Designing an antibody Fv against an archaeal ArsR family transcriptional regulator

Target sequence: MTREEEKILELLSGMGEMSTSEIEKEFSRLGESCPDGAVKHLMRLKSRGLVKGRMDRERRGWVWSLKNGAPQ

Starting Fv, numbered sequentially along each chain: VH: QVQLVQSGAEVKKPGSSVKVSCKASGGTFSKYIHSWVRQAPGQGLEWMGGIFSKFGILNYAQKFQGRVTITADESTSTAYMELSSLRSEDTAVYYCAREGLSDFSPYLDVWGKGTTVTVSS VL: QSVLTQPPSVSAAPGQKVTISCSGSSSNIGDQVISWYQQLPGTAPKLLIYDNDERPSGIPDRFSGSKSGTSATLGITGLQTGDEADYYCGTVDPSDPPYIVFGGGTKLTVL

Structure prediction before any mutation:
């Protein structure tokens, strides 16, 4: 699990459900890079059973949460 | 340096439950995923499920869904696996194992010595 | 569901080389990386190879791993009687729920 992936899990744990763009904005706000884009990391985390994604009509895109869906 | 110390062997009757413990030492327990793997006599390895206690994430193999409960106590650095409605075919060695910190796919880098559970009447 | 297929047994004399294959699918071996585990008689499994071809500290370089397409291979050179064990490949199956899958195991007999 990469440093970026651990940070994504921390963001989702603290902030709950987030869109891909919201995750990327948080990386930019913290002055951190996400070299391969958040989507690649989110798909890896999903394939490992660590996050889940769904299509959200209001946000017109994918939204992500921890696998158990429990915000902190 | 990291060690996983498991609870002792158990003999159980069909229909009962068993709870196996796995205490981690020498590392930060919550940063790692802890998995349970069983091995029936003369058979291969079978993953049962795992817990990422830092984030409260649980995954169970479909075969065991509904019968297995995996929990963790971060204050004691201990993971638990409880298997209910035991049958004779649940006779096996039950291992806990820790997932390594690879950038690619998970692998189990530290293993407990195993806990023998025998289910007989 | 995704089953990793290994030969049930292989054998060779001390000092020889042996390979153990692990065949899977595009979704597991094809898209993921492979690990290998050694289980000496009466003991717990031990990690032997991770990320297809990486050795943990303490694993000698006579153990090697490789992957091509949907198949992975463990190589062991300079066989010793202490290498007599069961060997398992492992990877992630990305099905929902995702889980770790192991091959059926290969018993290595050293003469």
């Amino acid at each position: 699990m990469t440093r970026e992936e651990e940070k994504i899990l921390e963001l989702l744990s603290g902030m709950g459900e987030m869109s891909t763009s919201e995750i990327e904005k948080e990386f930019s706000r913290l002055g951190e890079s996400c070299p391969d884009g958040a989507v690649k990391h989110l798909m890896r985390l999903k394939s490992r059973g660590l996050v889940k994604g769904r299509m959200d009509r209001e946000r017109r895109g994918w939204v992500w949460s921890l696998k158990n869906g429990a915000p902190q | 340096q990291v060690q996983l110390v498991q609870s002792g062997a158990e003999v159980k009757k069909p229909g009962s439950s068993v709870k196996v413990s796995c205490k981690a030492s020498g590392g930060t327990f919550s940063k790692y995923i802890h998995s349970w793997v069983r091995q029936a006599p003369g058979q291969g390895l079978e993953w049962m499920g795992g817990i990422f206690s830092k984030f409260g994430i649980l995954n169970y193999a479909q075969k065991f869904q509904g019968r297995v409960t995996i929990t963790a106590d971060e204050s004691t650095s201990t993971a638990y696996m409880e298997l209910s409605s035991l049958r004779s075919e649940d006779t096996a060695v039950y291992y806990c194992a820790r997932e390594g910190l690879s950038d690619f796919s998970p692998y189990l880098d530290v293993w407990g010595k195993g806990t023998t559970v025998t289910v007989s009447s | 569901q995704s089953v990793l297929t290994q030969p049930p047994s292989v054998s060779a004399a001390p000092g020889q080389k042996v390979t153990i294959s692990c065949s899977g699918s595009s979704s597991n071996i094809g898209d993921q990386v492979i690990s290998w585990y050694q289980q000496l008689p009466g003991t717990a499994p031990k990690l032997l190879i991770y990320d297809n071809d990486e050795r943990p500290s303490g694993i000698p370089d006579r153990f090697s791993g490789s992957k091509s397409g949907t198949s992975a291979t463990l190589g062991i050179t300079g066989l010793q009687t202490g290498d007599e064990a069961d060997y398992y490949c492992g990877t992630v199956d990305p099905s929902d729920p995702p889980y770790i899958v192991f091959g059926g195991g290969t018993k290595l007999t050293v003469l």

Every structure and outcome here comes from computer prediction, and none is measured in an assay.

1. Q: What happens with heavy-chain Ile57→Ala and Asn59→Arg in CDR-H2, plus light-chain Pro98→Leu in CDR-L3? A: Predicted affinity falls sharply. In the starting design, Ile57 rests against target Leu50 and Lys67, Asn59 hydrogen-bonds to target Lys67 and the Gly49 backbone, and Pro98 covers target Ser47, Arg48 and Gly49. The mutant cannot be placed reliably on the target, and no single change can be blamed. The starting design remains the running best.

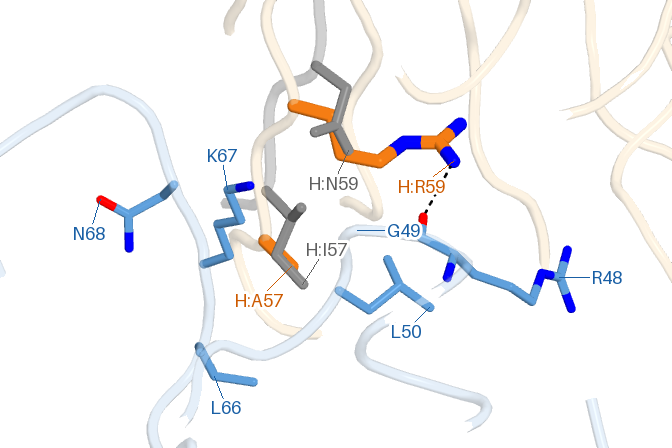
Heavy-chain Asn59→Arg and Ile57→Ala near target Gly49, Leu50 and Lys67, with old side chains gray, new ones orange and target residues blue. Dashes in these pictures mark polar contacts in a single prediction; the text follows the consensus of the predictions, so the two can differ.

2. Q: What does light-chain Val92→Leu do in CDR-L3? A: It raises predicted affinity. Valine only grazes target Ser47, while leucine lightly touches both Ser47 and Arg48 at the end of a target helix. Its extra carbon may help it reach that surface, although the contact remains slight. This mutant becomes the running best, and Leu92 is carried forward.

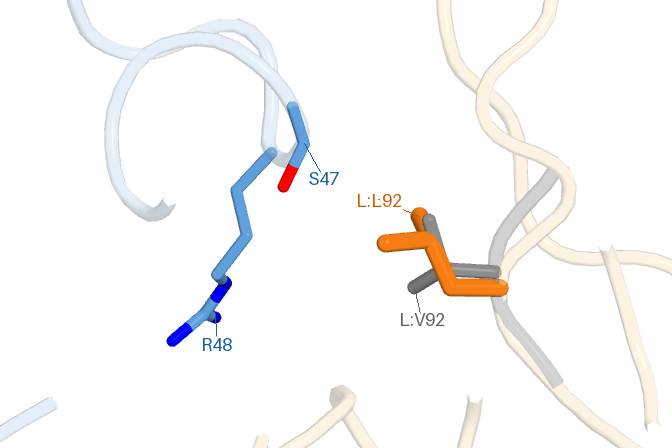
Light-chain Val92→Leu beside target Ser47 and Arg48.

3. Q: How do heavy-chain Ser53→Asp and Asn59→Leu in CDR-H2 fare with Ser102→Thr in CDR-H3? A: Predicted affinity falls steeply, and the mutant is discarded. Leu59 lies against target Gly49 and Leu50, but its side chain cannot make asparagine's hydrogen bonds. Heavy-chain Phe55 also loses target Leu66. Position 53 has no lasting contact either way, and Thr102 keeps the backbone bond to target Met1, so position 59 is a plausible but unproven cause.

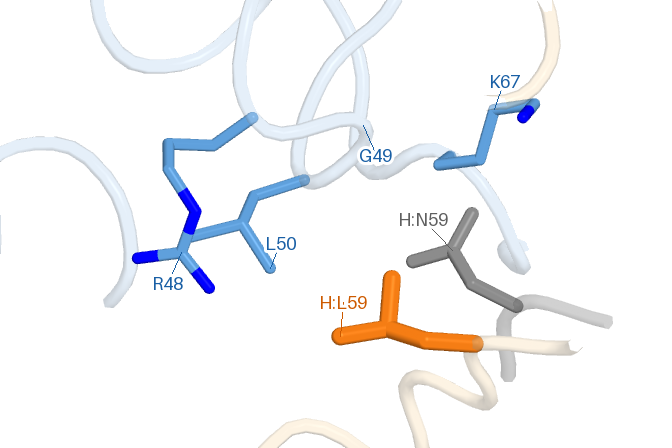
Heavy-chain Asn59→Leu with target Gly49, Leu50 and Lys67.

4. Q: What follows from heavy-chain Phe52→Met, Lys54→Arg and Ile57→Leu, all in CDR-H2? A: There is a large fall in predicted affinity. In the running best, Phe52 meets target Met1, Lys54 forms salt bridges with target Glu6 and Glu10, and Ile57 sits on target Leu50. The changes preserve hydrophobicity or charge, which hints that shape matters too, but there is no dependable pose to check. None is kept.

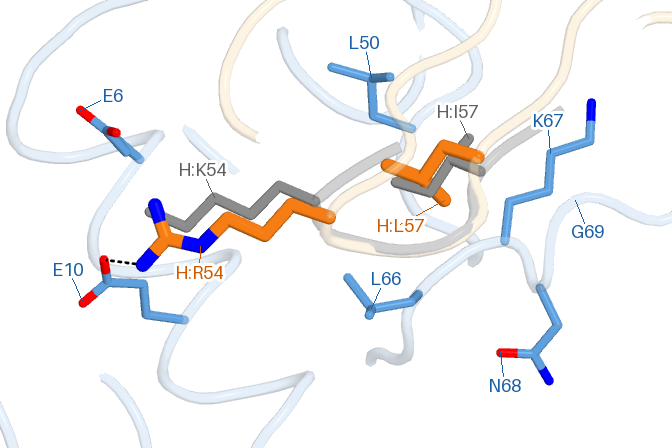
Heavy-chain Ile57→Leu and Lys54→Arg with target Glu6, Glu10, Leu50 and Lys67.

5. Q: What does heavy-chain Asn59→Trp do alone? A: Predicted affinity falls far below that of the running best. The hydrogen bonds to target Gly49 and Lys67 give way to one with the Arg48 backbone. Trp59 and heavy-chain Phe52 both settle against target Leu50, while light-chain Pro98 loses target Ser47. Added bulk apparently cannot replace the small amide's polar fit to this target loop, and Asn59 stays.

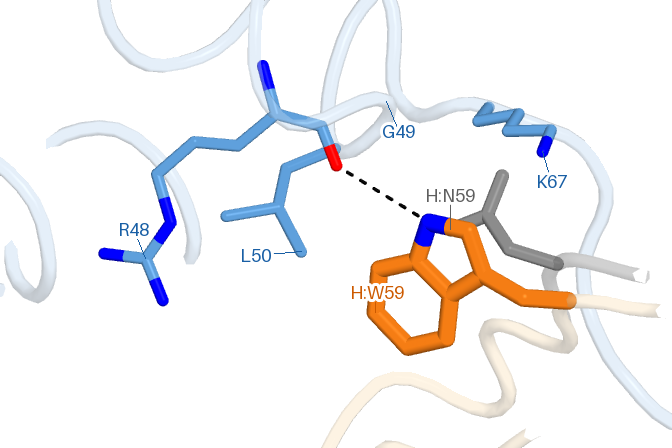
Heavy-chain Asn59→Trp among target Arg48, Gly49, Leu50 and Lys67.

6. Q: What about heavy-chain Asp103→Gly and Pro106→Ser in CDR-H3, with light-chain Pro98→Leu? A: Predicted affinity falls, so the running best stands. Asp103's contacts with target Thr2 and Arg44 disappear, and backbone bonding to target Met1 shifts from heavy-chain Ser102 to Leu101 and Gly103. Ser106 hydrogen-bonds to target Arg48, which proline only brushes. Leu98, however, loses the packing across target Ser47, Arg48 and Gly49. Together, the losses seem to outweigh the new bonds.

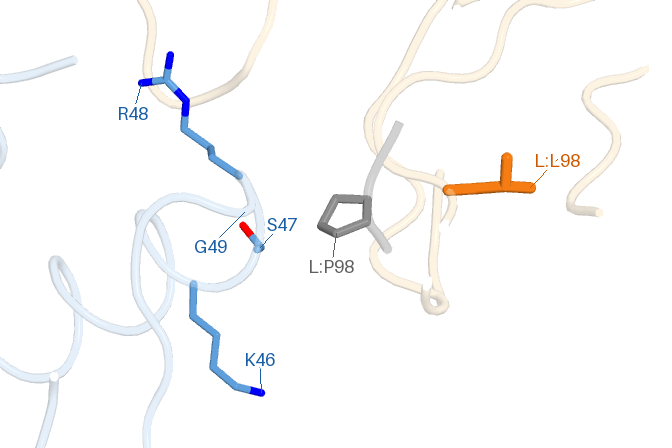
Light-chain Pro98→Leu near target Ser47, Arg48 and Gly49.

7. Q: How does the design respond to heavy-chain Ser53→Leu, Asn59→Gln and Pro106→Glu? A: Its predicted affinity falls sharply, and all three are dropped. Of the original residues, only Asn59 engages the target substantially. Glutamine keeps the amide but adds a carbon, which could misalign the bonds to target Gly49 and Lys67. With three changes and no trustworthy pose, that remains a guess.

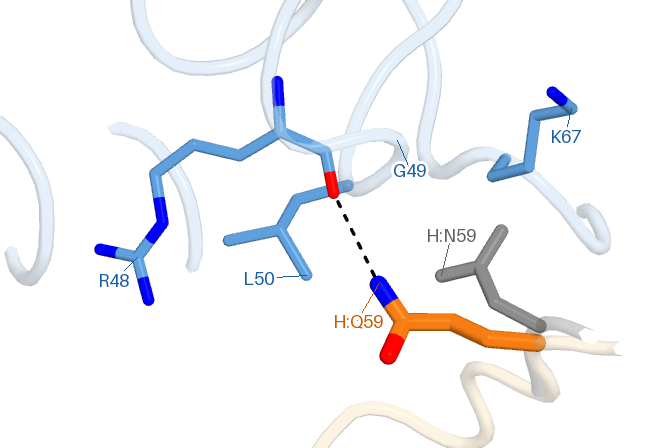
Heavy-chain Asn59→Gln beside target Gly49 and Lys67.

8. Q: What is the effect of heavy-chain Ile33→Trp in CDR-H1? A: Predicted affinity falls a long way. Isoleucine just reaches target Arg48 and Leu50, but a light contact need not mean spare room. The much larger tryptophan may crowd the target or neighbouring antibody loops, though the mutant's placement is too uncertain to tell. Ile33 is retained.

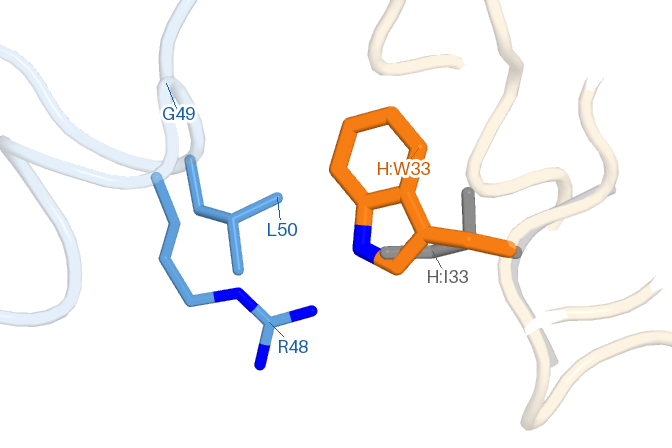
Heavy-chain Ile33→Trp, laid onto the earlier design's pose, with target Arg48, Gly49 and Leu50.

9. Q: How does heavy-chain Asn59→Tyr fare? A: The fall in predicted affinity is large, and the change is rejected. No reliable pose emerges. Tyrosine can hydrogen-bond, but its hydroxyl sits beyond a rigid ring, probably too far out to reproduce asparagine's bonds to target Gly49 and Lys67.

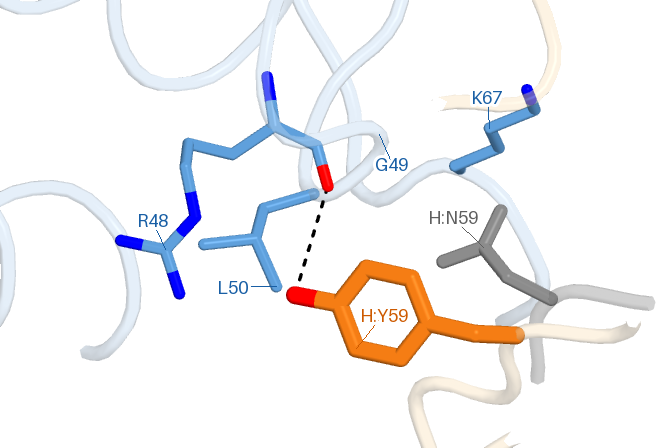
Heavy-chain Asn59→Tyr with target Gly49, Leu50 and Lys67.

10. Q: What comes of heavy-chain Glu99→Asp and Asp103→Gly in CDR-H3, plus light-chain Asp31→Gly in CDR-L1? A: Predicted affinity is about unchanged, and the running best stays. Asp99 preserves the salt bridge to target Arg48, Gly103 trades target Thr2 and Arg44 for a backbone bond to Arg48, and position 31 still makes no steady contact. Heavy-chain Leu101 takes over target Met1 from Ser102, light-chain Leu92 takes over target Ser47 from Pro98, and heavy-chain Phe52 gains target Leu50. These exchanges may roughly cancel.

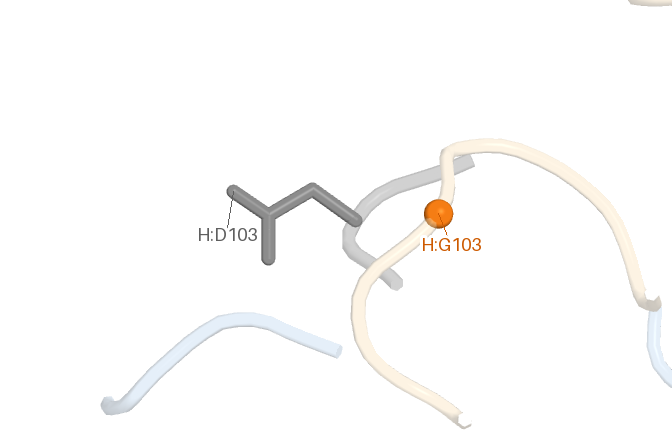
Heavy-chain Asp103→Gly, with the old binder laid onto the new pose and no target residue close enough to draw.

11. Q: What happens with heavy-chain Asn59→Asp, Ser102→Val and Asp103→Trp? A: Predicted affinity falls steeply, so none is adopted. Aspartate lacks the side-chain donor that asparagine can offer the backbone of target Gly49. The other changes put hydrophobic groups where CDR-H3 meets target Met1, Thr2 and Arg44. Either disturbance could matter, but the modelled complex is too uncertain to say.

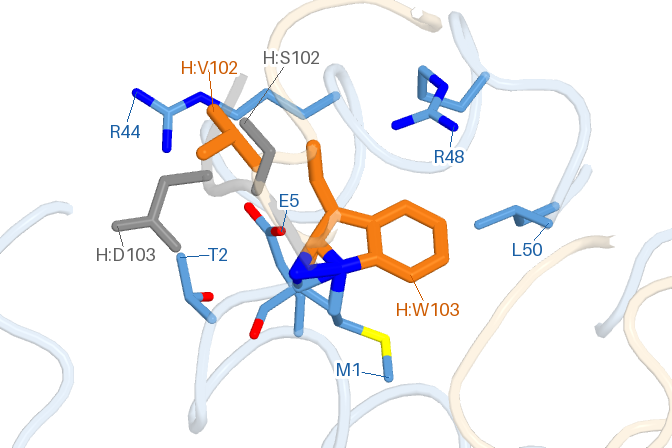
Heavy-chain Asp103→Trp and Ser102→Val near target Met1, Thr2, Arg44 and Arg48.

12. Q: What does heavy-chain Gly56→Arg do in CDR-H2? A: Predicted affinity holds roughly level. Glycine skims target Asn68, whereas arginine makes a backbone bond with target Gly69 and both packs against and hydrogen-bonds to target Gln72. Meanwhile, heavy-chain Leu58 loses its backbone bond to target Asn68. That loss may offset the gains, or contacts with the target's presumably flexible tail may be worth little. Gly56 stays.

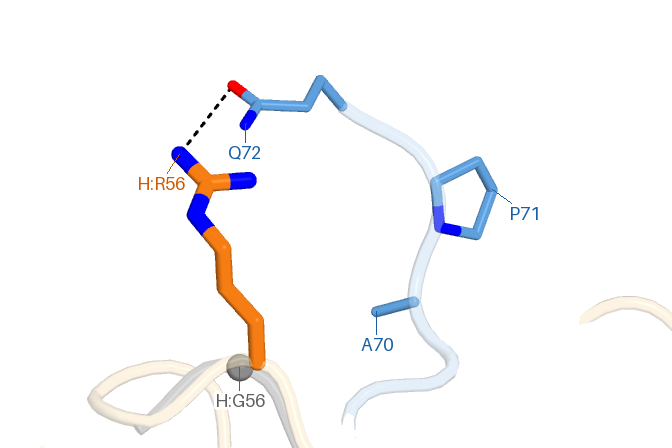
Heavy-chain Gly56→Arg beside target Ala70, Pro71 and Gln72.

13. Q: How do heavy-chain Ile57→Tyr, Ser102→Ile and Asp103→Tyr perform together? A: They bring a large fall in predicted affinity and are discarded. All three enlarge residues already in contact, with target Leu50 at position 57, Met1 at 102, and Thr2 and Arg44 at 103. Crowding is a reasonable inference, although the new contacts cannot be established.

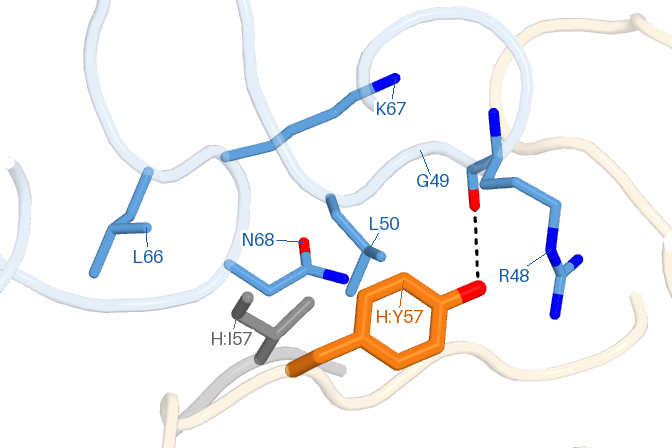
Heavy-chain Ile57→Tyr near target Leu50, Leu66 and Lys67.

14. Q: What is the result of heavy-chain Phe55→Leu in CDR-H2? A: Predicted affinity falls sharply. Phenylalanine spans Leu9, Glu10 and Ser13 on a target helix and Leu66 on a target strand. Leucine is also hydrophobic, so the ring's broad, flat face is probably what this patch needs. The mutant has no convincing pose, and Phe55 is kept.

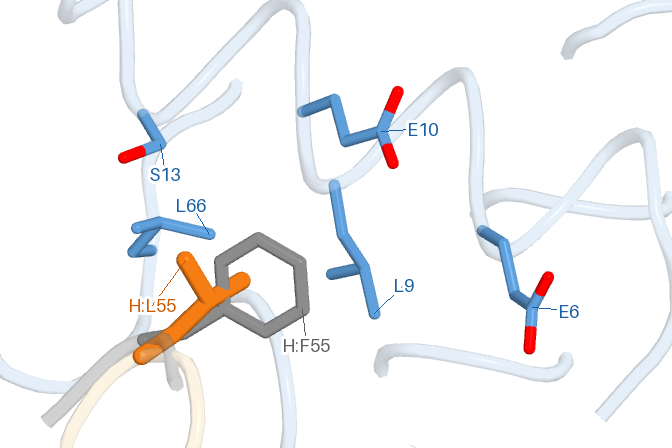
Heavy-chain Phe55→Leu with target Leu9, Glu10, Ser13 and Leu66.

15. Q: What about heavy-chain Lys54→His? A: Predicted affinity falls. Lysine's salt bridges to target Glu6 and Glu10, one helical turn apart, are replaced by a hydrogen bond to Glu10. Histidine is shorter and mostly uncharged at neutral pH, which likely makes it a poorer partner for this acidic pair. Lys54 remains.

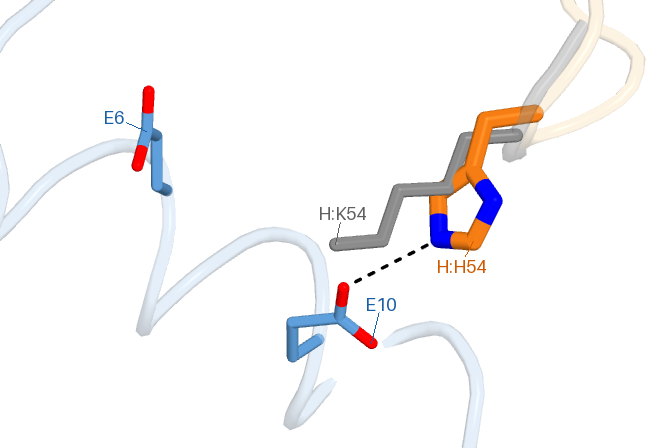
Heavy-chain Lys54→His beside target Glu6 and Glu10.

16. Q: What follows from heavy-chain Ile57→Val and Asn59→Lys, with light-chain Pro97→Asn in CDR-L3? A: Predicted affinity falls heavily, leaving the running best in place. Valine may cover less of target Leu50. Lysine could bring a like charge close to target Lys67, which Asn59 bonds to and Pro97 grazes. Without a reliable pose, neither idea can be confirmed.

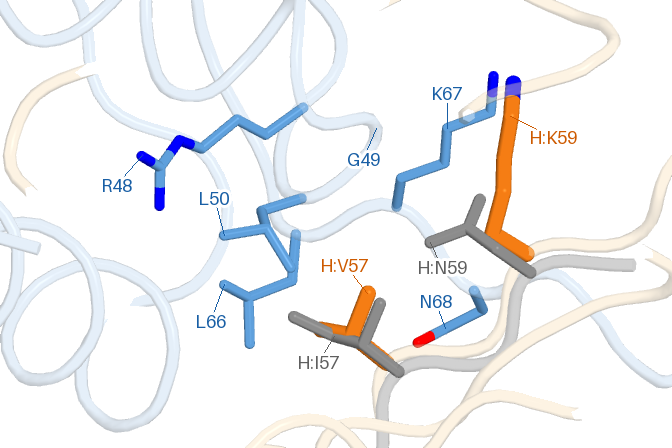
Heavy-chain Ile57→Val and Asn59→Lys with target Gly49, Leu50 and Lys67.

17. Q: How does heavy-chain Asp103→Glu fare with light-chain Ile34→Val in CDR-L1 and Glu54→Lys in CDR-L2? A: Predicted affinity rises, and all three enter the running best. Glu103 keeps aspartate's charge, its packing against target Thr2 and its backbone bond to target Arg44. Neither light-chain position contacts the target steadily, before or after. Light-chain Pro94 replaces Pro98 against target Ser47, and heavy-chain Leu58 loses its bond to target Asn68. These contacts do not clearly explain the gain, and no single change can claim it.

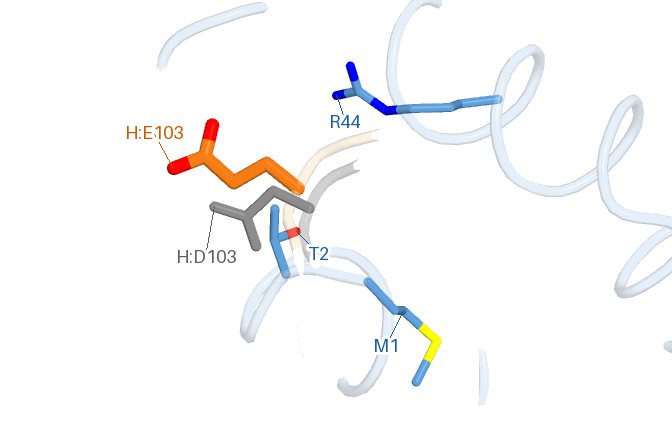
Heavy-chain Asp103→Glu near target Met1, Thr2 and Arg44.

18. Q: What happens with heavy-chain Phe52→Ile, Asn59→Asp and Ser102→Tyr? A: Predicted affinity falls steeply, and the mutant is set aside. Phe52 and Ser102 both engage target Met1 in the running best, while Asn59 bonds to target Gly49 and Lys67. Reshaping the first site and removing a hydrogen-bond donor at the second may both cost something, but the mutant's position on the target is unresolved.

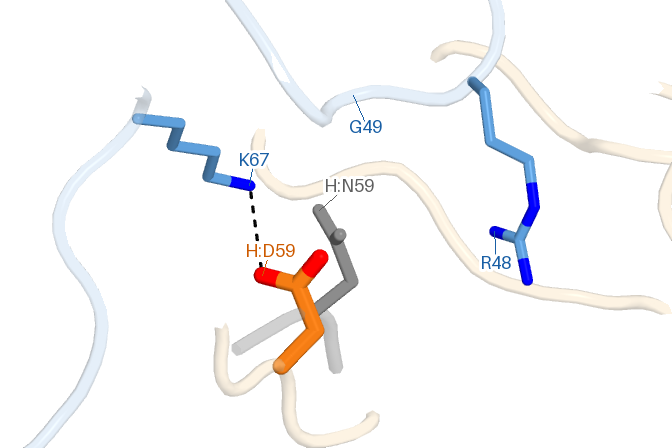
Heavy-chain Asn59→Asp beside target Arg48, Gly49 and Lys67.

The overall best is mutant 17, which carries heavy-chain Asp103→Glu and light-chain Ile34→Val, Glu54→Lys and Val92→Leu. Its predicted affinity is far above the starting design's, and its interface is modelled with moderate confidence.

Final Fv: VH: QVQLVQSGAEVKKPGSSVKVSCKASGGTFSKYIHSWVRQAPGQGLEWMGGIFSKFGILNYAQKFQGRVTITADESTSTAYMELSSLRSEDTAVYYCAREGLSEFSPYLDVWGKGTTVTVSS VL: QSVLTQPPSVSAAPGQKVTISCSGSSSNIGDQVVSWYQQLPGTAPKLLIYDNDKRPSGIPDRFSGSKSGTSATLGITGLQTGDEADYYCGTLDPSDPPYIVFGGGTKLTVL

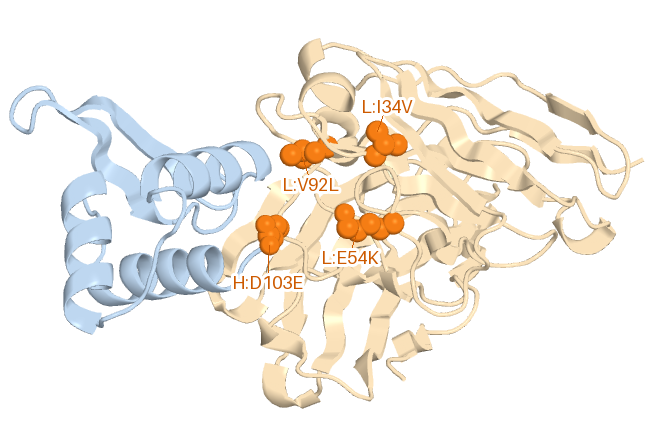
The whole final complex, with the target pale blue, the binder pale orange and side chains that differ from the start as orange spheres.

Against this target, the predictions favor a closely fitted CDR-H2. That means a positive heavy-chain Lys54 for target Glu6 and Glu10, an aromatic heavy-chain Phe55 for the patch around target Leu9 and Leu66, and the small amide of heavy-chain Asn59 for target Gly49 and Lys67. Every mutant replacing Asn59 fares far worse, although only tryptophan and tyrosine are tested alone. Hydrophobic heavy-chain Phe52 and Ile57 also look worth keeping, on the weaker evidence of combined changes.

In CDR-H3, the predictions favor an acidic heavy-chain residue 99 facing target Arg48 and backbone bonding to target Met1. Heavy-chain position 103 seems more tolerant, with aspartate, glutamate or glycine acceptable in some combinations. Around target Ser47, Arg48 and Gly49, the favored arrangement is nonpolar packing from light-chain Leu92, Pro94 and Pro98, and Leu92 is the only gain traced to a single change.

The predictions argue against tryptophan at heavy-chain 33, large rings at heavy-chain 59, weakening the charge at heavy-chain 54 and removing the ring at heavy-chain 55. Reaching for the target's tail with arginine at heavy-chain 56 brings no predicted benefit.